The OmpA-like domain-containing protein from Chryseobacterium presents a site of mixed chemistry: a loop in which acidic side chains and exposed backbone lie among hydrophobic groups, next to a tryptophan on a helix. An antibody Fv has to cover the nonpolar patches while compensating the polar groups for the water they lose.

Target sequence: MKVKDTFSLPDVNFIGGRHVWLPSGNSNLLRLLKILKENPSLEVELQGHICCDYDNFDGEDADLGTFNLSWTRANAIKEFLLKQGIESTRIKVSGLGHLNPVIYPEITESDRMKNRRVELVLLNK

Starting Fv: VH: QVQLQQSGPELVRPGVSVKISCKGSGYTFTDYDIHWVKQSHAKSLEWIGVFLLLQDYINYNQKFKGRATMTVDKSSSTAYMELARLTSEDSAIYYCARGLSPLIGYLGMGYWGQGTSVTVSS VL: DIVLTQSPASLAVSLGQRATISCRASESLEVVDINRLNWFQQKPGQPPKLLISAASTLASGVPARFIGSGSGTDFSLNIHPVEEDDTAMYFCQQARRRQITFGGGTKLEIK

Here is the predicted structure of the unmutated complex.
């Protein structure tokens, strides 16, 4: 297991303007949960991302009325893990806004969906 | 109890900067947003910006971008707002205000500092 | 920027009567079924105090005689019965857009 490796969470993609992930991500979030439970010393960082409008660092979260959508996406996953018993100190959250698109320019809704994502960084073994 | 304690009154000459402090207590300082608001003689309220402490990120009102600089010192639970190149139109009361909720931004500014009077005179 | 127009600019109301303050927004403030308009009270020499969030949700410790209503672009704050302590400026504020704006304020005086 390599420290600082970054992975996209497979199929954990978000509704536009929201921190609600699509149901296709549920099985992979449960898989992440199992890994964290089976490895009690493992610490991770969840890095949120947005698509689209590059005039501002980050987008609006339509549910919360804040302008930190990339952060609220990562935090939504953290809150799920906390509800399942993972210690808060094991999970860092950051919002990277639109700085690191996986697809650019975004031409299709599929392109935009791929950028609406959370990535995982391993912070220790 | 939540408290926001601001620095005292400032009397300054045109063209200089002023830096106002806002010390938060009675809550986890880094969990909540800090807004800055100007209130002029006409009692109108003008939003200067917000520091999103959870994200370490700032949204400025475009009218103040380039003149206002918002910073925080997390170790002392203190927020700062510096306003540069002051004119008589900047004479006002300046408030810091904490968001009501750590996550829900639209619920508004639930806790306010006492205000800092800034007077710009020649 | 969203312009919030308050009316009237001032009003004088007899003790025990109803005060009605209007706030009109230049565009709809509704997002995901929540109207992003807040009301503040500011008594002389004091900072603003949050009265109502999201058009109609009463802030903690605020008396139920303060009633917020409206949706979309048209909002009102009703105070009934008006008490002596209600002498203040009242401001609406939108949280719909990145650039937060306030209404021009309404001065309430008790006769």
């Amino acid at each position: 297991m390599k420290v600082k490796d970054t992975f996209s969470l497979p199929d954990v993609n978000f509704i536009g303007g929201r921190h609600v992930w699509l149901p296709s991500g549920n099985s992979n979030l449960l898989r992440l949960l199992k890994i964290l439970k089976e490895n009690p010393s493992l610490e991770v960082e969840l890095q949120g991302h947005i698509c689209c409008d590059y005039d501002n660092f980050d987008g609006e979260d339509a549910d919360l009325g804040t302008f930190n959508l990339s952060w609220t996406r990562a935090n939504a996953i953290k809150e799920f893990l906390l509800k399942q018993g993972i210690e808060s100190t094991r999970i860092k959250v950051s919002g990277l806004g639109h700085l690191n698109p996986v697809i650019y320019p975004e031409i299709t809704e599929s392109d935009r969906m791929k950028n609406r994502r959370v990535e995982l960084v391993l912070l220790n073994k | 109890q939540v408290q926001l304690q601001q620095s005292g009154p400032e009397l300054v000459r045109p063209g200089v900067s002023v830096k106002i402090s806002c010390k938060g207590s009675g809550y986890t300082f880094t969990d909540y947003d800090i807004h800055w608001v100007k209130q002029s003689h006409a009692k109108s309220l003008e939003w200067i910006g917000v520091f999103l402490l959870l994200q370490d990120y700032i949204n400025y009102n475009q009218k103040f971008k380039g003149r206002a600089t918002m910073t925080v010192d997390k170790s002392s639970s203190t927020a700062y707002m510096e306003l540069a190149r002051l004119t008589s139109e900047d004479s006002a009361i300046y408030y810091c205000a904490r968001g009501l909720s750590p996550l829900i931004g639209y619920l508004g500014m639930g806790y306010w500092g006492q205000g800092t009077s800034v007077t710009v005179s020649s | 920027d969203i312009v919030l127009t308050q009316s009237p600019a001032s009003l004088a109301v007899s003790l025990g009567q109803r005060a009605t303050i209007s706030c009109r927004a230049s565009e709809s403030l509704e997002v995901v079924d929540i109207n992003r308009l807040n009301w503040f009270q500011q008594k002389p020499g004091q900072p603003p105090k949050l009265l109502i969030s999201a058009a109609s949700t009463l802030a903690s410790g605020v008396p139920a005689r303060f009633i917020g209503s409206g949706s979309g672009t048209d909002f009102s704050l009703n105070i009934h019965p008006v008490e002596e302590d209600d002498t203040a400026m009242y401001f609406c504020q939108q949280a719909r857009r990145r650039q937060i704006t306030f209404g021009g304020g309404t001065k309430l005086e008790i006769k």

All structures and effects on binding here come from a computational model's assessment of the interface, not from measurement. Numbering is sequential along each chain. Binder residues are marked VH or VL, and unmarked residues belong to the target. The starting Fv is the first lead.

## Mutant 1

The substitution is VH glutamine 55 to glutamate, in CDR-H2, where the glutamine rests against Asn68 and Trp71. The mutant comes out behind in the prediction. It has no reliable pose; an added negative charge may suit this acidic site poorly.

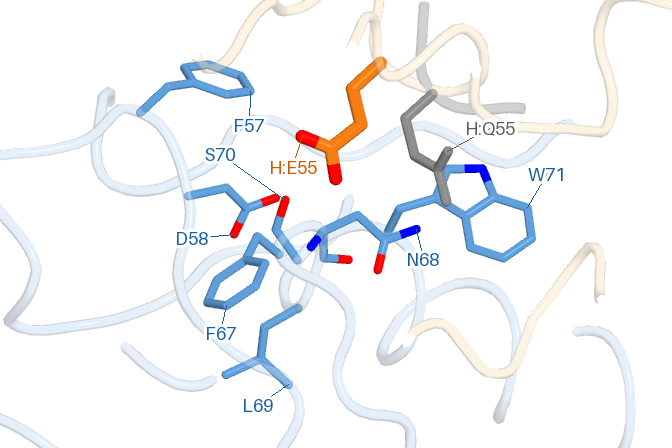
VH glutamine 55 to glutamate near Asn68 and Trp71, with the old side chain gray, the new one orange and target residues blue. Throughout, dashed lines are the polar contacts of just the one model drawn; some don't hold up in repeat predictions, and the text doesn't count them.

## Mutant 2

VH glutamine 55 to arginine is paired with VH glycine 105 to tyrosine, in CDR-H3, where the glycine shares a backbone hydrogen bond with Leu64. The calculation strongly disfavors the pair. The binding geometry is uncertain, and added bulk at either position could be responsible.

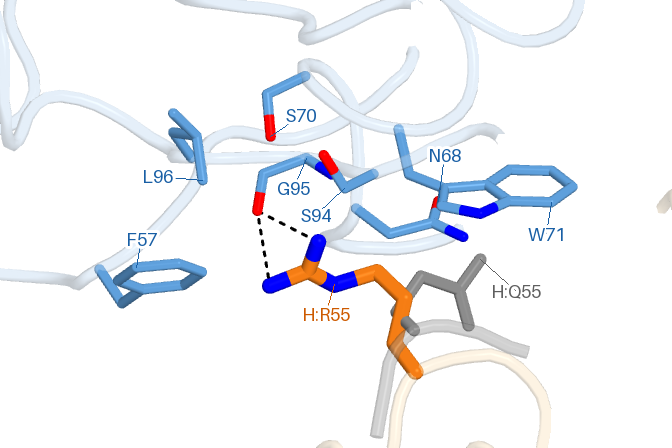
VH glutamine 55 to arginine, beside Asn68 and Trp71.

## Mutant 3

VH tyrosine 106 to phenylalanine alters a CDR-H3 residue that lies against Leu64 and hydrogen-bonds with it, backbone to backbone. Predicted binding is far worse. No dependable pose emerges, and the tyrosine's contacts do not explain why its hydroxyl should matter.

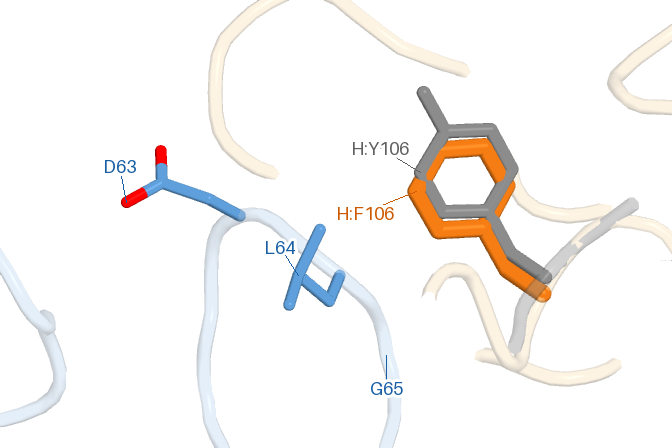
VH tyrosine 106 to phenylalanine, with Asp63, Leu64 and Gly65.

## Mutant 4

This mutant combines VH tyrosine 57 to tryptophan, VL arginine 36 to tyrosine and VL arginine 96 to histidine. The old residues respectively touch Phe57, hydrogen-bond to the Ala62 backbone and form a salt bridge with Glu60. The combination underperforms in silico. Its placement is unresolved, and losing two positive charges near an acidic loop is one plausible cause.

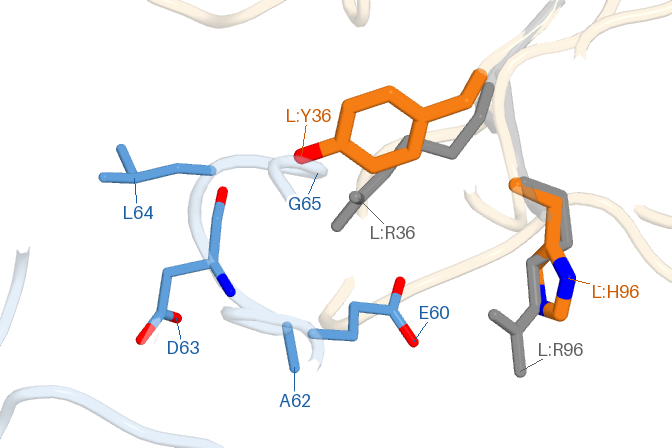
VL arginine 36 to tyrosine and VL arginine 96 to histidine, overlaid on the lead's pose near Glu60 and Ala62.

## Mutant 5

VH leucine 52 to isoleucine accompanies VL arginine 97 to serine. Both old residues graze Phe67, and the leucine also brushes Asn68. The prediction is essentially unchanged, and neither substitution is kept. The isoleucine grazes Asn68, the serine grazes Phe67, and VH Gln55 gains a hydrogen bond to the Gly95 backbone. Such marginal positions seem to tolerate these changes.

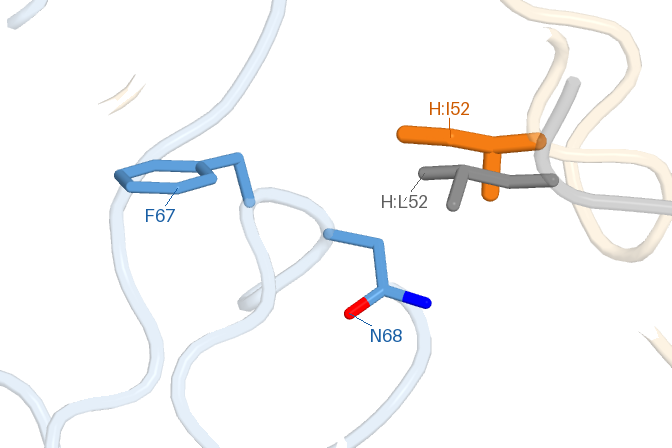
VH leucine 52 to isoleucine, with Phe67 and Asn68.

## Mutant 6

VH glutamine 55 to lysine changes the contact with Asn68 and Trp71, while VH isoleucine 104 to tryptophan enlarges a residue that skims Leu64. This mutant falls far behind in the prediction. The model cannot place it reliably, perhaps because one or both side chains crowd the target.

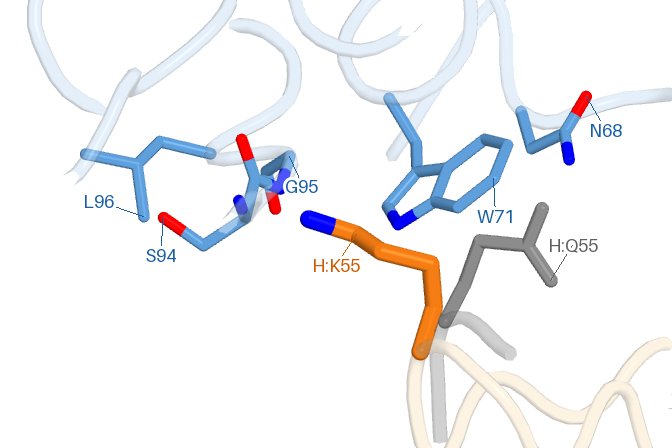
VH glutamine 55 to lysine, overlaid on the lead's pose near Asn68 and Trp71.

## Mutant 7

VH glutamine 55 to glycine removes the side chain lying against Asn68 and Trp71. The mutant is predicted to bind better and becomes the current lead. The glycine only brushes Trp71, but VH Leu52 now settles against Asn68, and the VH Leu54 backbone hydrogen-bonds to that residue. Removing the side chain probably lets CDR-H2 sit closer.

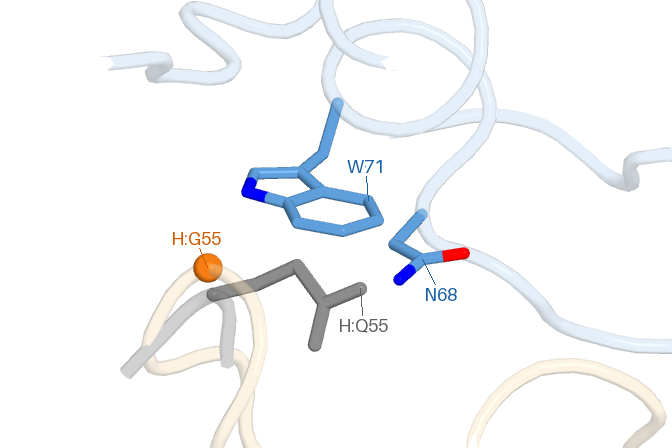
VH glutamine 55 to glycine, with Asn68 and Trp71.

## Mutant 8

VH glycine 105 to phenylalanine and VH tyrosine 106 to glutamate replace both residues that bond to the Leu64 backbone. The pair underperforms badly in silico. No clear pose forms; lost glycine flexibility or a carboxylate near the acidic loop might explain this.

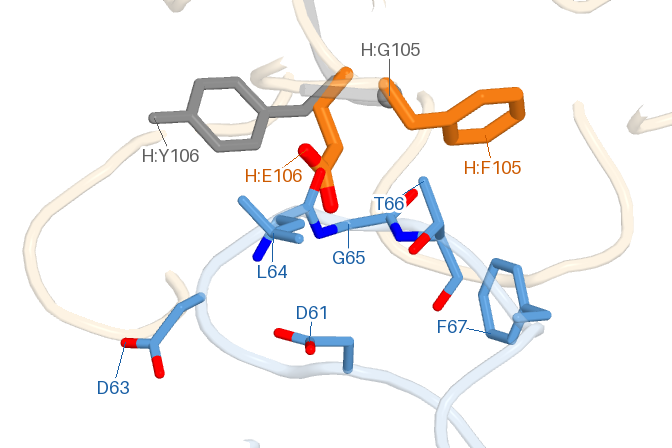
VH glycine 105 to phenylalanine and VH tyrosine 106 to glutamate, overlaid on the lead's pose around Leu64.

## Mutant 9

VH leucine 54 to proline and VH tyrosine 57 to threonine come with VL isoleucine 100 to arginine, in CDR-L3. The leucine contacts Asn68 and Trp71, the tyrosine touches Phe57, and the isoleucine has no steady partner. The calculation strongly favors this mutant, making it the current lead.

VH Pro54 keeps the Trp71 contact without the Asn68 hydrogen bond, VH Thr57 meets Asn68, and VL Arg100 hydrogen-bonds to the Gly65 backbone. VH Asn59 also bonds to the Phe67 backbone, and VH Leu103 reaches Leu64. A stiffer CDR-H2 and the new hydrogen bonds may both help, but no substitution can be credited alone.

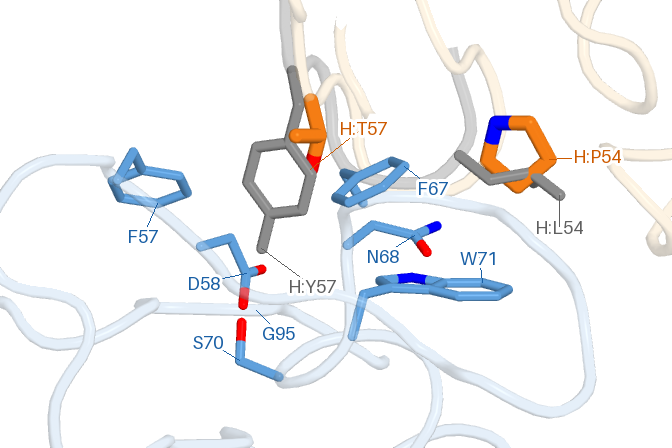
VH tyrosine 57 to threonine and VH leucine 54 to proline, near Phe57, Asn68 and Trp71.

## Mutant 10

VH isoleucine 104 to lysine, at the edge of Leu64, joins VL arginine 36 to leucine, at the CDR-L1 hydrogen bond to Ala62. Computed binding is much worse. The pose is uncertain, but a leucine side chain cannot donate that bond, which may contribute.

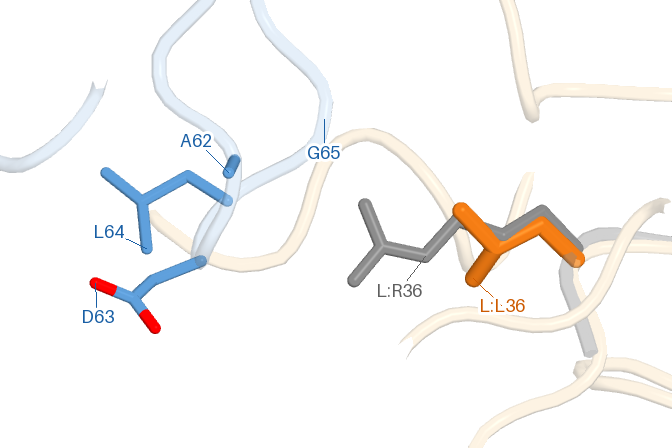
VL arginine 36 to leucine, overlaid on the lead's pose near Ala62.

## Mutant 11

VH glycine 55 to arginine puts a long side chain where the glycine just reaches Trp71. It comes out far behind in the prediction, with no settled pose. Mutants with either charge here have lost ground, which suggests that space is the constraint.

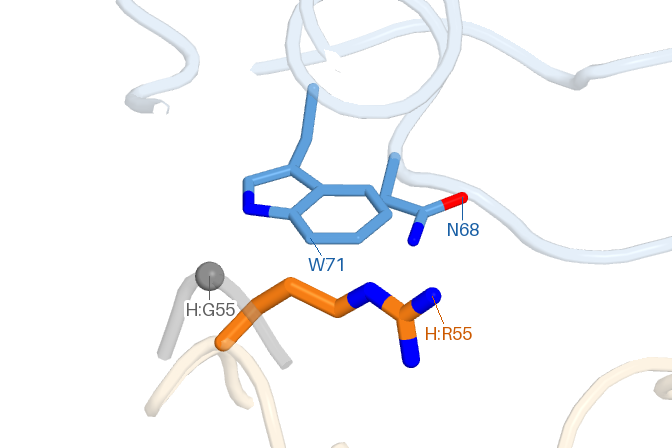
VH glycine 55 to arginine, with Asn68 and Trp71.

## Mutant 12

VH tyrosine 106 to aspartate exchanges the ring against Leu64 for a short acid. The calculation heavily disfavors it. Its contacts cannot be assigned; since phenylalanine also fares poorly, the position may need both ring and hydroxyl.

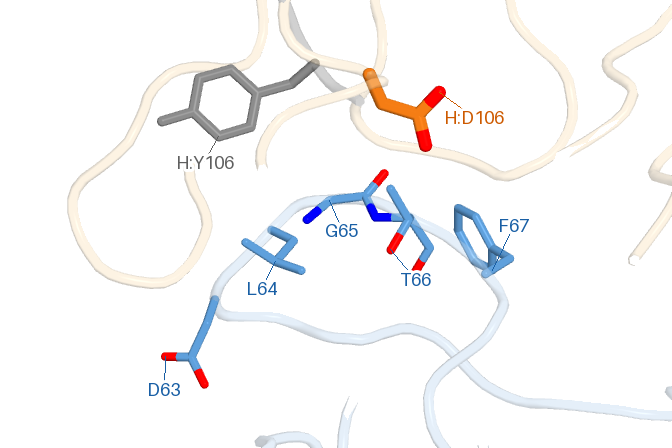
VH tyrosine 106 to aspartate, near Asp63 and Leu64.

## Mutant 13

VH aspartate 33 to arginine changes a CDR-H1 residue with no steady contact, and VL valine 31 to lysine changes a CDR-L1 residue resting on Ala62. The mutant outperforms the current lead in silico and replaces it. VL Lys31 retains the Ala62 contact and adds a salt bridge to Glu60, while VH Arg33 grazes Thr66. Leu64 loses its contact with VH Leu103 and its backbone bond with VH Tyr106. Better charge complementarity from either substitution plausibly outweighs these losses.

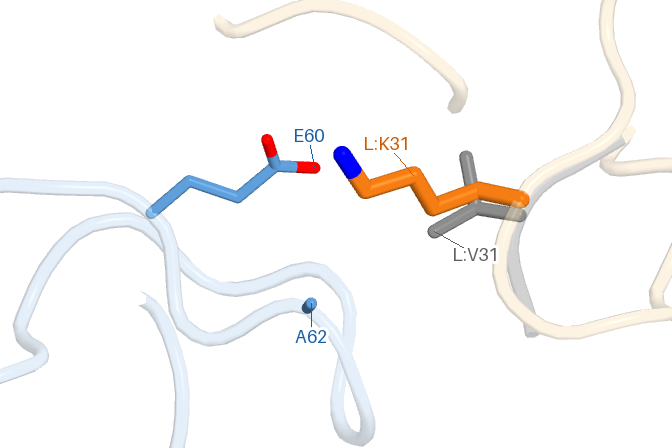
VL valine 31 to lysine, with Glu60 and Ala62.

## Mutant 14

VH leucine 52 to tryptophan, VH tyrosine 106 to glutamine and VL arginine 36 to lysine alter the partners of Asn68, Leu64 and Ala62, respectively. The result is predicted to bind far worse. With no trustworthy pose, the tryptophan's bulk, the missing tyrosine and the lysine's shorter reach all remain possible causes.

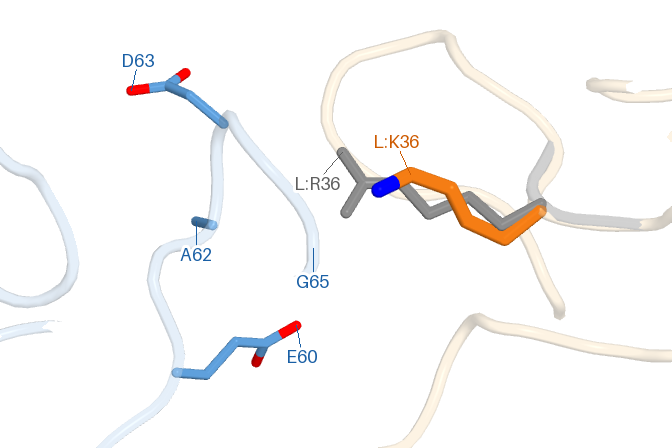
VL arginine 36 to lysine, overlaid on the lead's pose near Glu60 and Ala62.

## Mutant 15

VH tyrosine 106 to arginine, at Leu64, comes with VL arginine 98 to leucine and VL arginine 100 to leucine. In the current lead, VL Arg98 forms a salt bridge with Asp53, lies against Asn56 and Phe67, and bonds to the Asp58 backbone; VL Arg100 bonds to Gly65. The mutant trails by a wide margin in the prediction. Its pose is unresolved, and losing the arginines' polar contacts may compound the loss of the tyrosine.

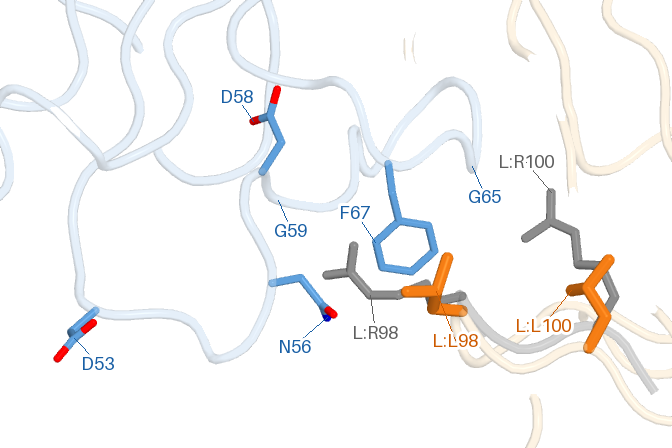
VL arginine 98 to leucine and VL arginine 100 to leucine, near Asp53, Asp58 and Gly65.

## Mutant 16

VL arginine 36 to phenylalanine, VL arginine 98 to isoleucine and VL arginine 100 to histidine replace the donors to the Ala62, Asp58 and Gly65 backbones. The calculation strongly disfavors the set. No firm pose results, probably reflecting the combined loss of positive charge and hydrogen bonds.

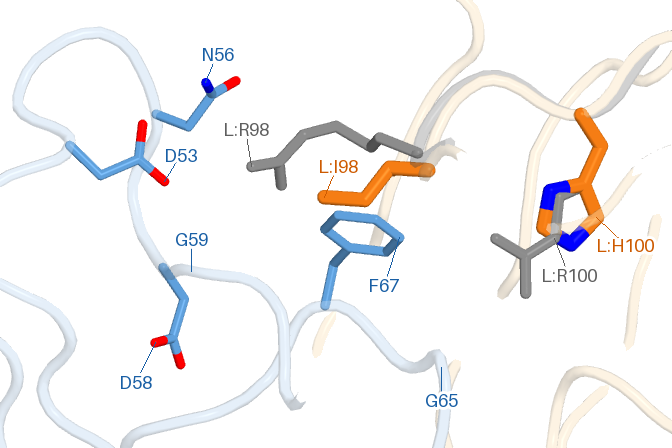
VL arginine 98 to isoleucine and VL arginine 100 to histidine, overlaid on the lead's pose near Asp53, Asp58 and Gly65.

## The final design

Mutant 13 is the best overall, carrying its own substitutions and those of mutants 7 and 9. It is predicted to bind far better than the starting Fv, with a confidently modelled interface.

Final Fv: VH: QVQLQQSGPELVRPGVSVKISCKGSGYTFTDYRIHWVKQSHAKSLEWIGVFLLPGDTINYNQKFKGRATMTVDKSSSTAYMELARLTSEDSAIYYCARGLSPLIGYLGMGYWGQGTSVTVSS VL: DIVLTQSPASLAVSLGQRATISCRASESLEKVDINRLNWFQQKPGQPPKLLISAASTLASGVPARFIGSGSGTDFSLNIHPVEEDDTAMYFCQQARRRQRTFGGGTKLEIK

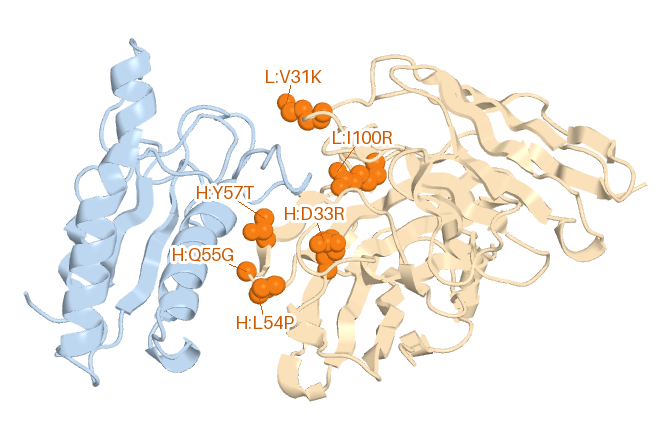
The final complex, with the target pale blue, the binder pale orange and side chains that differ from the start as orange spheres.

The predictions favor long, basic VL side chains facing the acidic loop. VL Lys31 and VL Arg96 pair with Glu60, VL Arg98 pairs with Asp53, and arginines at VL 36, 98 and 100 donate hydrogen bonds to the target's backbone. VL Val32 adds a nonpolar contact with Ala62.

On VH, they favor Gly105 and Tyr106 facing the target's Leu64, together with a compact CDR-H2: VH Pro54 on Trp71, VH Leu52 and VH Thr57 on Asn68, VH Asn59 bonded to the Phe67 backbone, and glycine at VH 55. They argue against long, charged side chains at VH 55 and against replacing VH Tyr106, even with phenylalanine. Removing the hydrogen-bonding or salt-bridging VL arginines also looks unfavorable, although that evidence comes only from combined substitutions.